Tuning a minibinder against an Actinomycetes beta-lactamase superfamily protein

The starting design is a 66-residue minibinder that lays its strands against a beta-lactamase superfamily domain-containing protein from Actinomycetes. Every structure and outcome here is a prediction, and none rests on a binding measurement.

Target sequence: MPSDPQDSSVTRVLAGPGFTVSAVAVPHGMMPAVAYRIEAADRAVVVGGDVQSHHPPLAGLARGADLLVHDMALPERDVPHGDLHATPSEVGRTAAAAGARALLLTHVMPELEDEQAAAERLIRSEYDGPVYWAGDLMTVRC

Starting design: RRPIELLGRNDSESLSSLSSSLSSSSSSEEIKDDTKKIIINDKGPIVVLFTKSDGGYRQRLIIIID

This is the structural model for those sequences.
Amino acid sequence: MPSDPQDSSVTRVLAGPGFTVSAVAVPHGMMPAVAYRIEAADRAVVVGGDVQSHHPPLAGLARGADLLVHDMALPERDVPHGDLHATPSEVGRTAAAAGARALLLTHVMPELEDEQAAAERLIRSEYDGPVYWAGDLMTVRC
Amino acid sequence: RRPIELLGRNDSESLSSLSSSLSSSSSSEEIKDDTKKIIINDKGPIVVLFTKSDGGYRQRLIIIID
């Protein structure tokens, strides 16, 4: 498992007939955090992990993905800092740099619930693709 | 290219049952960390489960790749 977010290397952590899983480390304070790219069934899905900022290796991992799943925890003005949670603008920048075909937002905290429209507007100032918001216990098929 | 489908909500008992069933297959492999599990079977789709709330705020989410 990759553990150093300053190491931009992509690691293939598992592969088999018709699938691969690749990973990069992402910054999340002093804690290890990992993003994964899953390729199967002629699809690519990236789950971004607990990334705290715009992290170019994550955008590289997510290049052309059919779906990027990214945390969207807090409003832009209320982010304690990029150390723990990416801002809406950073989420949009990452999705745009990746050229992700769709963006699914998760890890929505109560502070964001009244600010989702503003956060989405900031995301869309950077990113032109479809944006979806996860609900608890939701199933998504890709 | 098939569009992303948002399929309805599950209950927590169904999610727990699905996770156990997928992980108990003798041909399954999995990759997991504190927040998520990637389950790979040779006879079914790849499934990503967000299983535990990270600080209580991560949505429990199921992603099916097929």
């Amino acid at each position: 498992m990759p553990s150093d977010p300053q190491d931009s290397s992509v690691t293939r952590v598992l592969a088999g007939p018709g699938f691969t899983v690749s990973a990069v480390a992402v910054p999340h304070g002093m804690m290890p955090a990992v993003a994964y790219r899953i390729e199967a069934a002629d699809r690519a899905v990236v789950v971004g992990g607990d990334v705290q900022s715009h992290h170019p290796p994550l955008a590289g991992l997510a290049r052309g993905a059919d779906l990027l799943v990214h945390d969207m925890a807090l409003p832009e003005r209320d982010v304690p800092h990029g150390d723990l949670h990416a801002t809406p603008s950073e989420v949009g920048r990452t999705a745009a740099a990746a050229g992700a075909r769709a963006l699914l937002l998760t890890h929505v905290m109560p502070e964001l619930e009244d600010e989702q429209a503003a956060a989405e507007r900031l995301i869309r100032s950077e990113y032109d693709g479809p944006v979806y918001w996860a609900g608890d216990l939701m199933t998504v098929r890709c | 290219r098939r569009p992303i489908e948002l399929l309805g909500r599950n209950d927590s008992e169904s999610l727990s049952s699905l996770s156990s069933s997928l992980s108990s297959s003798s041909s399954s492999e999995e990759i997991k960390d504190d927040t998520k599990k990637i389950i790979i079977n040779d006879k079914g789709p790849i499934v990503v489960l967000f299983t535990k709330s990270d600080g209580g705020y991560r949505q429990r989410l199921i992603i099916i790749i097929d």

The binder's first and fifth strands form backbone hydrogen bonds with the target's C-terminal stretch, L137 to C142. Binder residues I31, I38, I46, F50 and I65 cover a largely hydrophobic surface that includes the target's L14, F19, Y36, I38, V45 and V47. Each step below mutates the incumbent, meaning the best design so far, and mutations always refer to the binder.

1. What does N41S do in the third strand? Predicted binding is unchanged, and the starting design remains the incumbent. Neither asparagine nor the smaller serine keeps a steady contact with the target, so there seems to be little at stake in this swap.

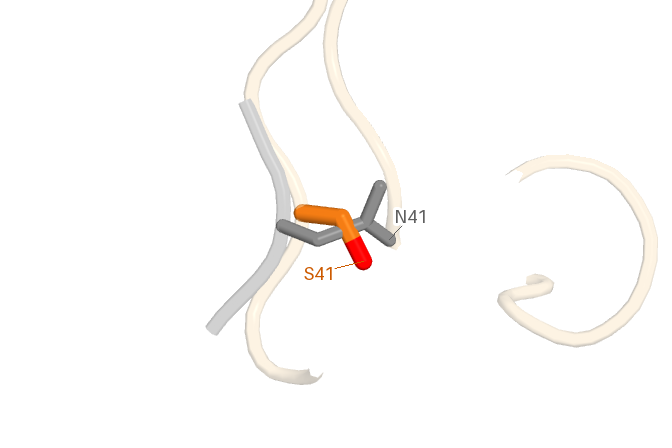
N41S, with the old side chain in gray and the new in orange; target residues, blue in these close-ups, are too distant to be drawn here. Each close-up shows one of several predicted models, with close polar atoms joined by dashes; some don't hold up in repeat predictions, and the text doesn't count them.

2. Does removing a loop charge with R9N matter? The variant performs about the same in silico and is not kept. Arginine only grazes the target's D136 and L137, whereas asparagine rests against L137. Meanwhile, binder L7 loses its packing on target R141, and these small changes may cancel.

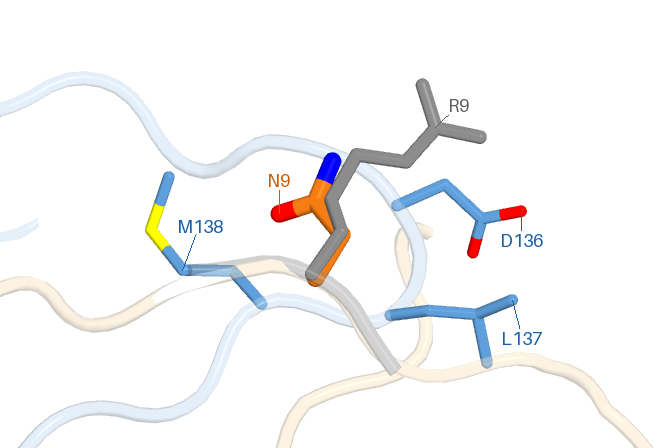
R9N beside target residues D136, L137 and M138.

3. How do R2F, I31Y, K36R and L61E fare together? The result is expected to be a far weaker binder and is dropped. It cannot be placed reliably on the target, so only the old contacts offer clues. Binder I31 sits against the target's L14, V21 and Y36, and binder L61 against its A134 and M138. Crowding the first patch or burying a charge in the second could be costly, but no mutation can be singled out.

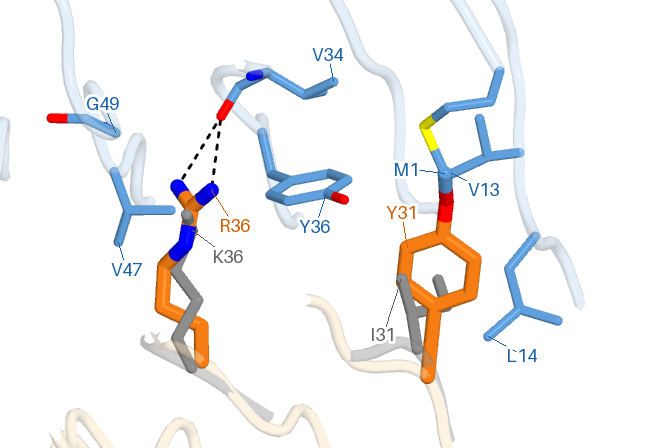
K36R and I31Y among target residues including L14, V34, Y36 and V47.

4. What about R2Q, K36P, L61K and D66E? Predicted binding is greatly reduced, and the incumbent stands. Proline at binder position 36 still touches target Y36 but loses lysine's hydrogen bond to the target's V34 backbone and its packing on V47. Lysine at 61 exchanges packing on the target's A134 and M138 for a hydrogen bond to the G135 backbone. Glutamine at 2 makes no lasting contact, while glutamate at 66 keeps the salt bridge to target R141. A proline within a strand and a charge at a hydrophobic site are both plausible causes.

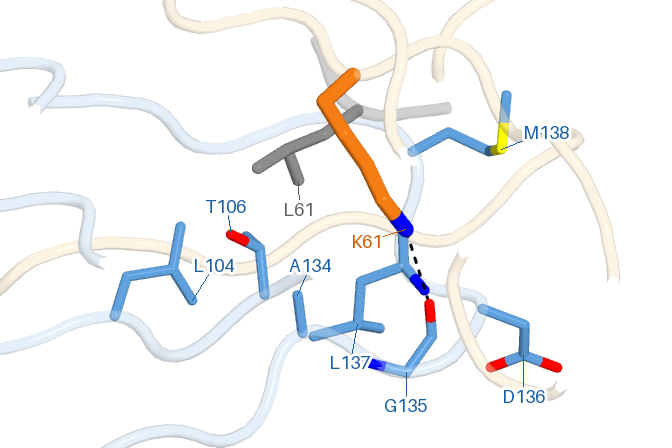
L61K with target residues including A134, G135 and M138.

5. Is a larger ring, F50W, welcome in the fourth strand? This variant underperforms in silico and is set aside. Phenylalanine lies against the target's V47 and V69, but tryptophan finds no steady partner, and binder N10 loses its hydrogen bonds to target L137. The bigger ring may fit poorly and shift the binder.

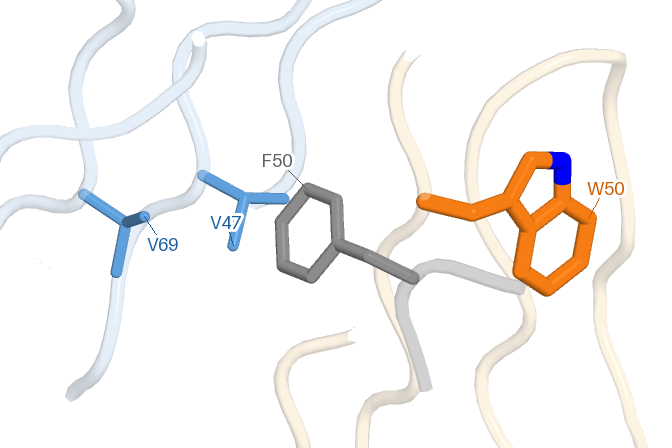
F50W next to target V47 and V69.

6. What happens nearby with V48N? Predicted binding is reduced, so valine stays. It only brushes the target's I38 and V47, yet with asparagine even that contact fades, and binder I46 comes away from the target's F19, I38 and A40. Valine favors strands and suits nonpolar surroundings, so it may help hold its neighbors in place.

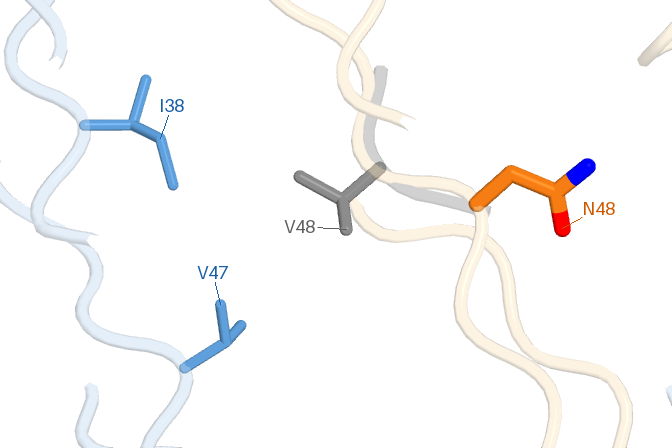
V48N near target I38 and V47.

7. Where do I4L, E29P, I31A and D54N lead? They give a design expected to bind far more weakly, and none is kept. No dependable bound arrangement emerges. In the incumbent, binder I4 touches the target's L67 and C142, while binder E29 and I31 both meet target L14. Proline could disrupt the second strand and alanine could leave a gap, outweighing any relief from removing the charge near target D50, though these effects cannot be separated.

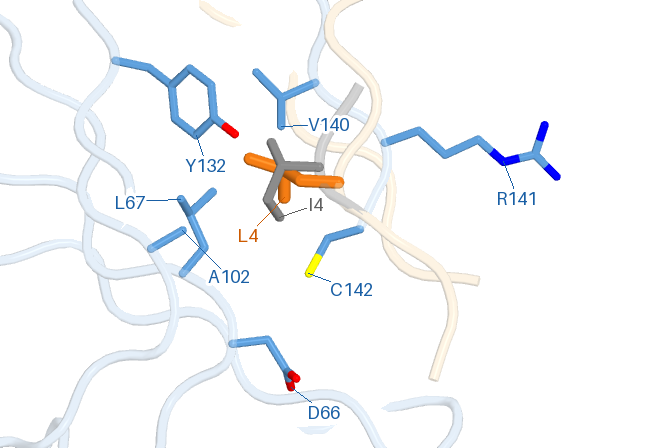
I4L among target residues including L67, A102, Y132 and C142.

8. Does adding just a hydroxyl, F50Y, make a difference? The variant is expected to be a weaker binder, and phenylalanine is retained. Like tryptophan, tyrosine gives up the packing on target V47 and V69. Both replacements add bulk and a polar group, which suggests that this spot prefers a wholly nonpolar side chain no larger than phenylalanine.

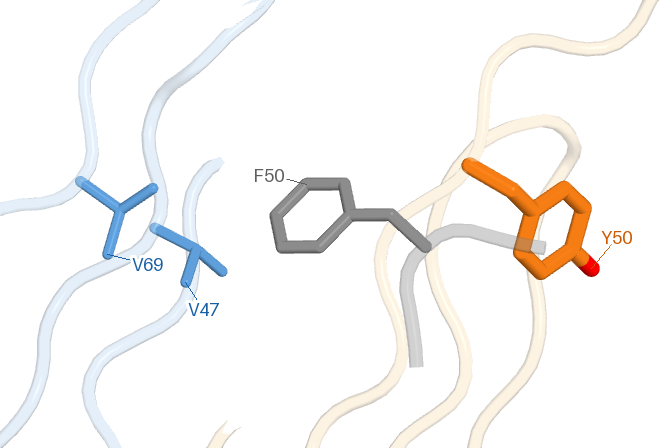
F50Y next to target V47 and V69.

9. What comes of L7E, R9P, S27D and D42K? Predicted binding is improved, and all four pass into the new incumbent. Glutamate at 7 keeps the backbone hydrogen bond to target T139 and replaces leucine's packing with a salt bridge to target R141. Proline at 9 settles against the target's L137 and M138, where arginine made little contact. Lysine at 42 reaches target F19, presumably with its long hydrocarbon stem, while position 27 stays out of contact. Charge pairing and added packing may both help, but the credit belongs to the set.

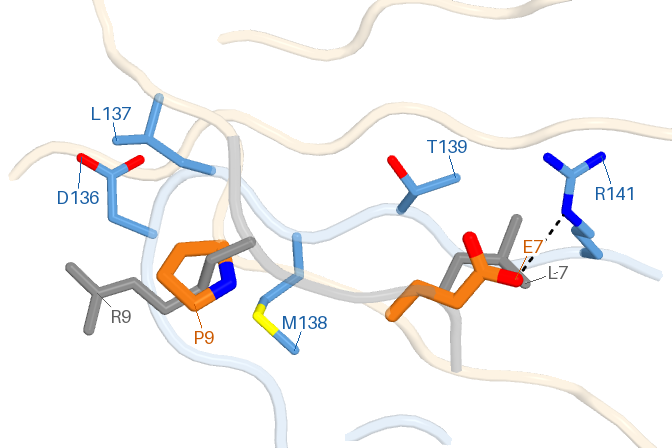
L7E and R9P along target residues D136 to T139 and R141.

10. Does trimming the fifth strand's side chain with I64V matter? Predicted binding is essentially unchanged, and isoleucine stays. Valine loses the packing on target T139 but still touches R141 and keeps the backbone hydrogen bonds to the target's V140 and C142. Strand pairing probably counts for more here than the missing carbon.

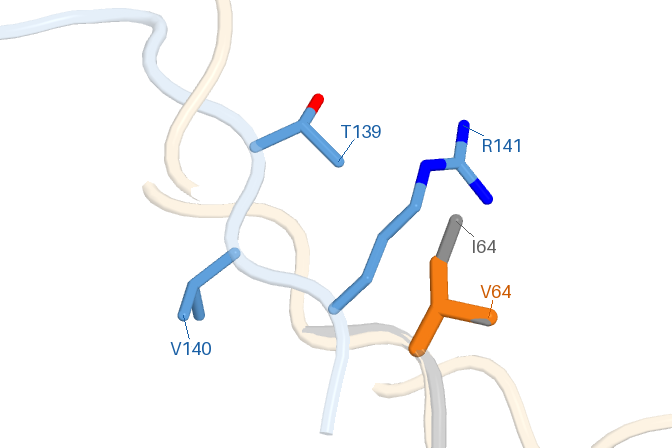
I64V beside target T139, V140 and R141.

11. How does the same strand respond to Q59M? The variant runs level with the incumbent in silico and is not adopted. In the incumbent, glutamine touches target T106 and hydrogen-bonds to the backbone of H107 and G135. Methionine gives up those bonds and lies against the target's T106, A134, G135 and D136, apparently an even trade.

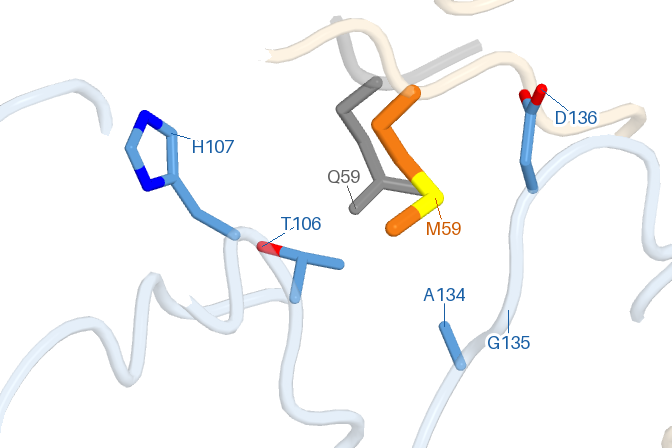
Q59M with target T106, H107, A134, G135 and D136.

12. What does E5L change in the first strand? Predicted binding holds steady, so glutamate remains. Leucine adds packing on target R141, and both residues make the same backbone hydrogen bond to it. That bond does not involve the side chain, which may explain the tolerance.

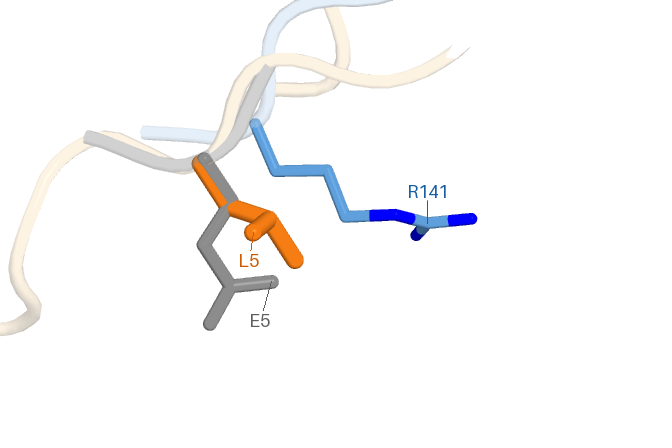
E5L beside target R141.

13. What is the combined effect of R1G, I46M, K52E and I65Y? The design is expected to bind about as well as the incumbent, which stays. Tyrosine at 65 preserves packing on the target's I38, A40, R43 and V45 and adds a hydrogen bond to that I38's backbone. Methionine at 46 keeps isoleucine's partners. Glycine at 1 loses a salt bridge to target D66 but also escapes nearby positive charges, while glutamate at 52 turns salt bridges with target D50 and D71 into like-charge encounters. Gains may be masking losses.

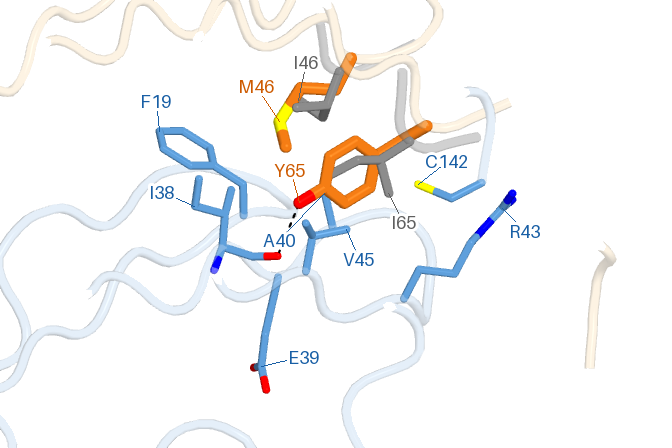
I65Y and I46M among target residues including F19, I38, A40, R43 and V45.

14. How do P9E, I31V, K36M and I63V perform? They underperform in silico and are discarded. Glutamate at 9 only skims the target's L137 and M138, where proline packs, and valine at 63 hardly reaches the target's V45 and V140. Valine at 31 exchanges target V21 for V13, while methionine at 36 gains target V47 but loses the hydrogen bond to V34. Looser packing is a reasonable explanation, though no single mutation is shown to be responsible.

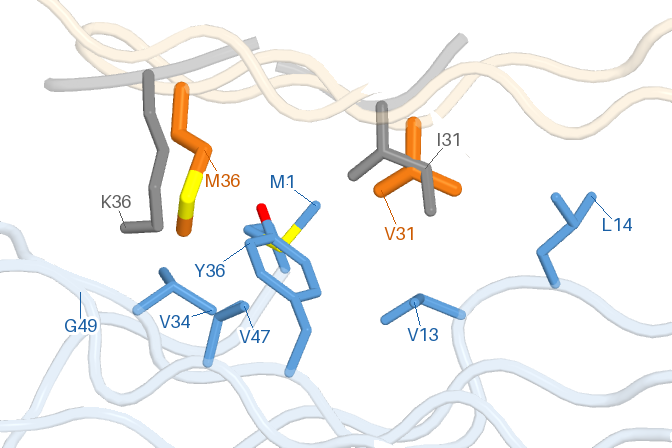
I31V and K36M among target residues including V13, L14, V34, Y36 and V47.

15. Does exchanging a charge for a ring, R58Y, have an effect? Predicted binding is about the same, and arginine is kept. Although binder R58 forms salt bridges with target D50 and D71 in the starting design, in the incumbent it merely brushes target D136, as does tyrosine. A position's role can evidently shift as the design changes around it.

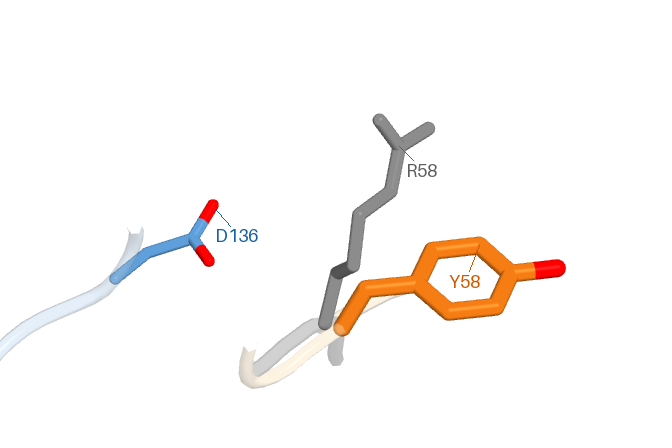
R58Y near target D136.

16. What does L15F do in the binder's helix? It outperforms the incumbent in silico and is carried forward. Leucine and phenylalanine both rest on target L137, so the contacts alone do not explain the gain. The broader ring may cover that hydrophobic side chain more fully.

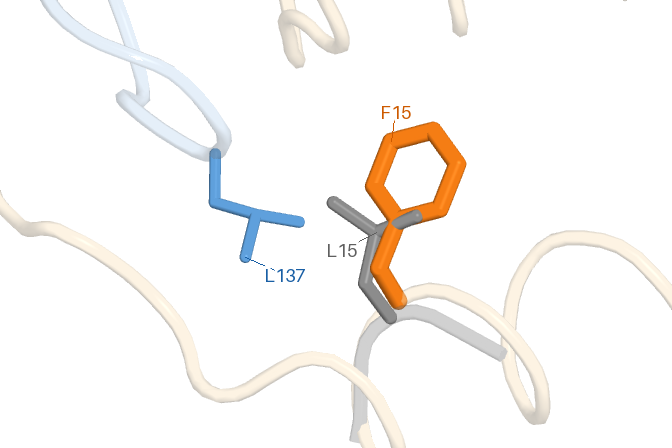
L15F beside target L137.

17. What follows from I4Y, N10V, E29L and I46W? Predicted binding is reduced, and the incumbent holds. The aromatic residues find new partners, including target A102 and V140 for position 4 and target F19 and A41 for position 46. However, valine at 10 cannot make asparagine's side-chain hydrogen bonds to the target's T139 and L137 backbone, and binder positions 29 and 31 both loosen from target L14. These losses may outweigh the added packing.

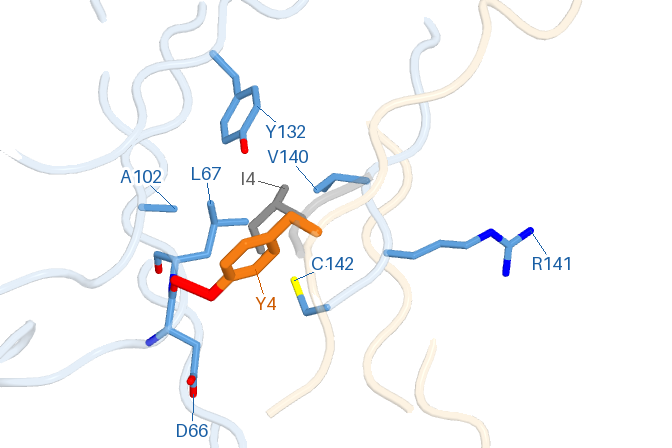
I4Y among target residues including L67, A102, V140 and C142.

18. How does the design take I38E, I46T, R58L and I62N? It underperforms badly in silico and is rejected. The variant has no trustworthy placement on the target. In the incumbent, the isoleucines at 38, 46 and 62 lie against target Y36, A40 and T139, respectively, and I62 also pairs with the target's backbone. Making them all polar probably weakens the hydrophobic face or the binder's own sheet, although each mutation's share is unknown.

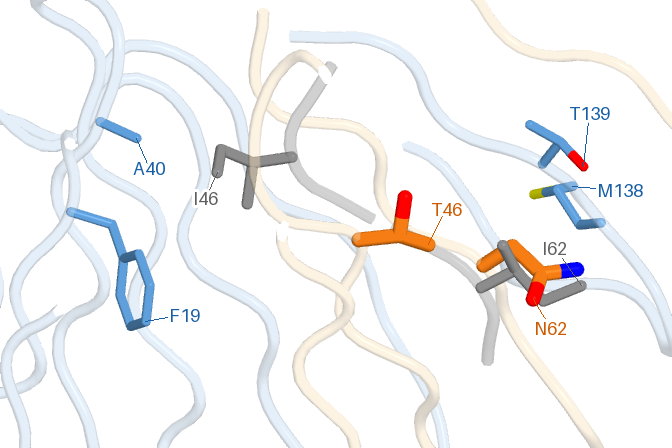
I62N and I46T with target F19, A40, M138 and T139.

19. Does moving a side-chain branch with I65L matter? Predicted binding is effectively unchanged, and isoleucine stays. Leucine keeps the target's A40, R43 and V45 as partners and exchanges its I38 for C142, suggesting that this site accepts more than one hydrophobic shape.

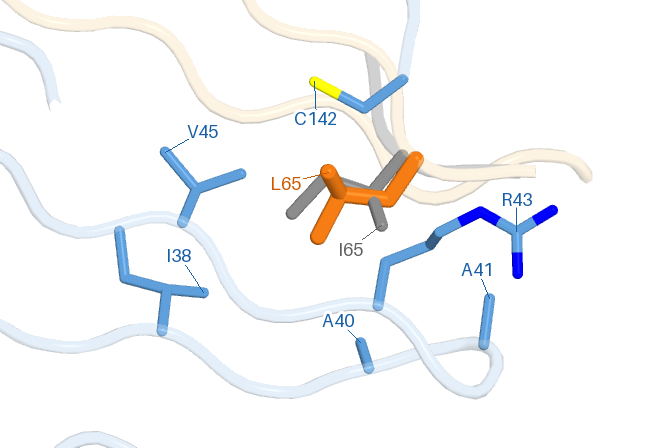
I65L among target residues including I38, A40, R43, V45 and C142.

The best design overall is the incumbent from step 16, carrying L7E, R9P, L15F, S27D and D42K. It is expected to be a much stronger binder than the starting design, and its interface is modelled with confidence.

Final design: RRPIELEGPNDSESFSSLSSSLSSSSDSEEIKDDTKKIIINKKGPIVVLFTKSDGGYRQRLIIIID

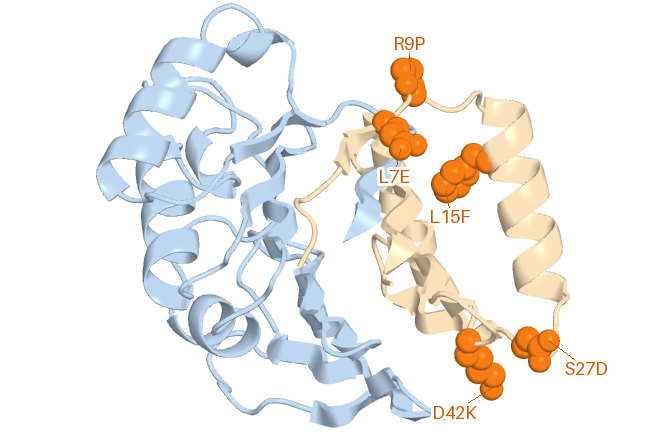
The final complex, with the target in pale blue, the binder in pale orange and the side chains that differ from the start as orange spheres.

What, then, does this target want from a binder? The predictions favor backbone pairing along the target's L137 to C142, supplied by binder positions 5, 7, 10, 60, 62, 64 and 66. Around that stretch they favor phenylalanine at 15 against target L137. Glutamate at 7 opposite target R141, proline at 9 against target L137 and M138, and lysine at 42 on target F19 are favored as part of a group. Asparagine at 10 adds side-chain hydrogen bonds that appear worth preserving.

Across the target's nonpolar surface, the predictions favor phenylalanine at binder position 50 and valine at 48. Evidence from combined mutations also points to keeping isoleucine or leucine at 31, 38, 61, 62 and 63, and lysine at 36. Positions 5, 41, 58, 59, 64 and 65 tolerate the replacements tried. The clearest things to avoid are a larger, more polar ring at 50 and asparagine at 48. With less certainty about individual causes, the predictions also discourage prolines in the second and third strands and charged, polar or undersized replacements on the binder's hydrophobic face.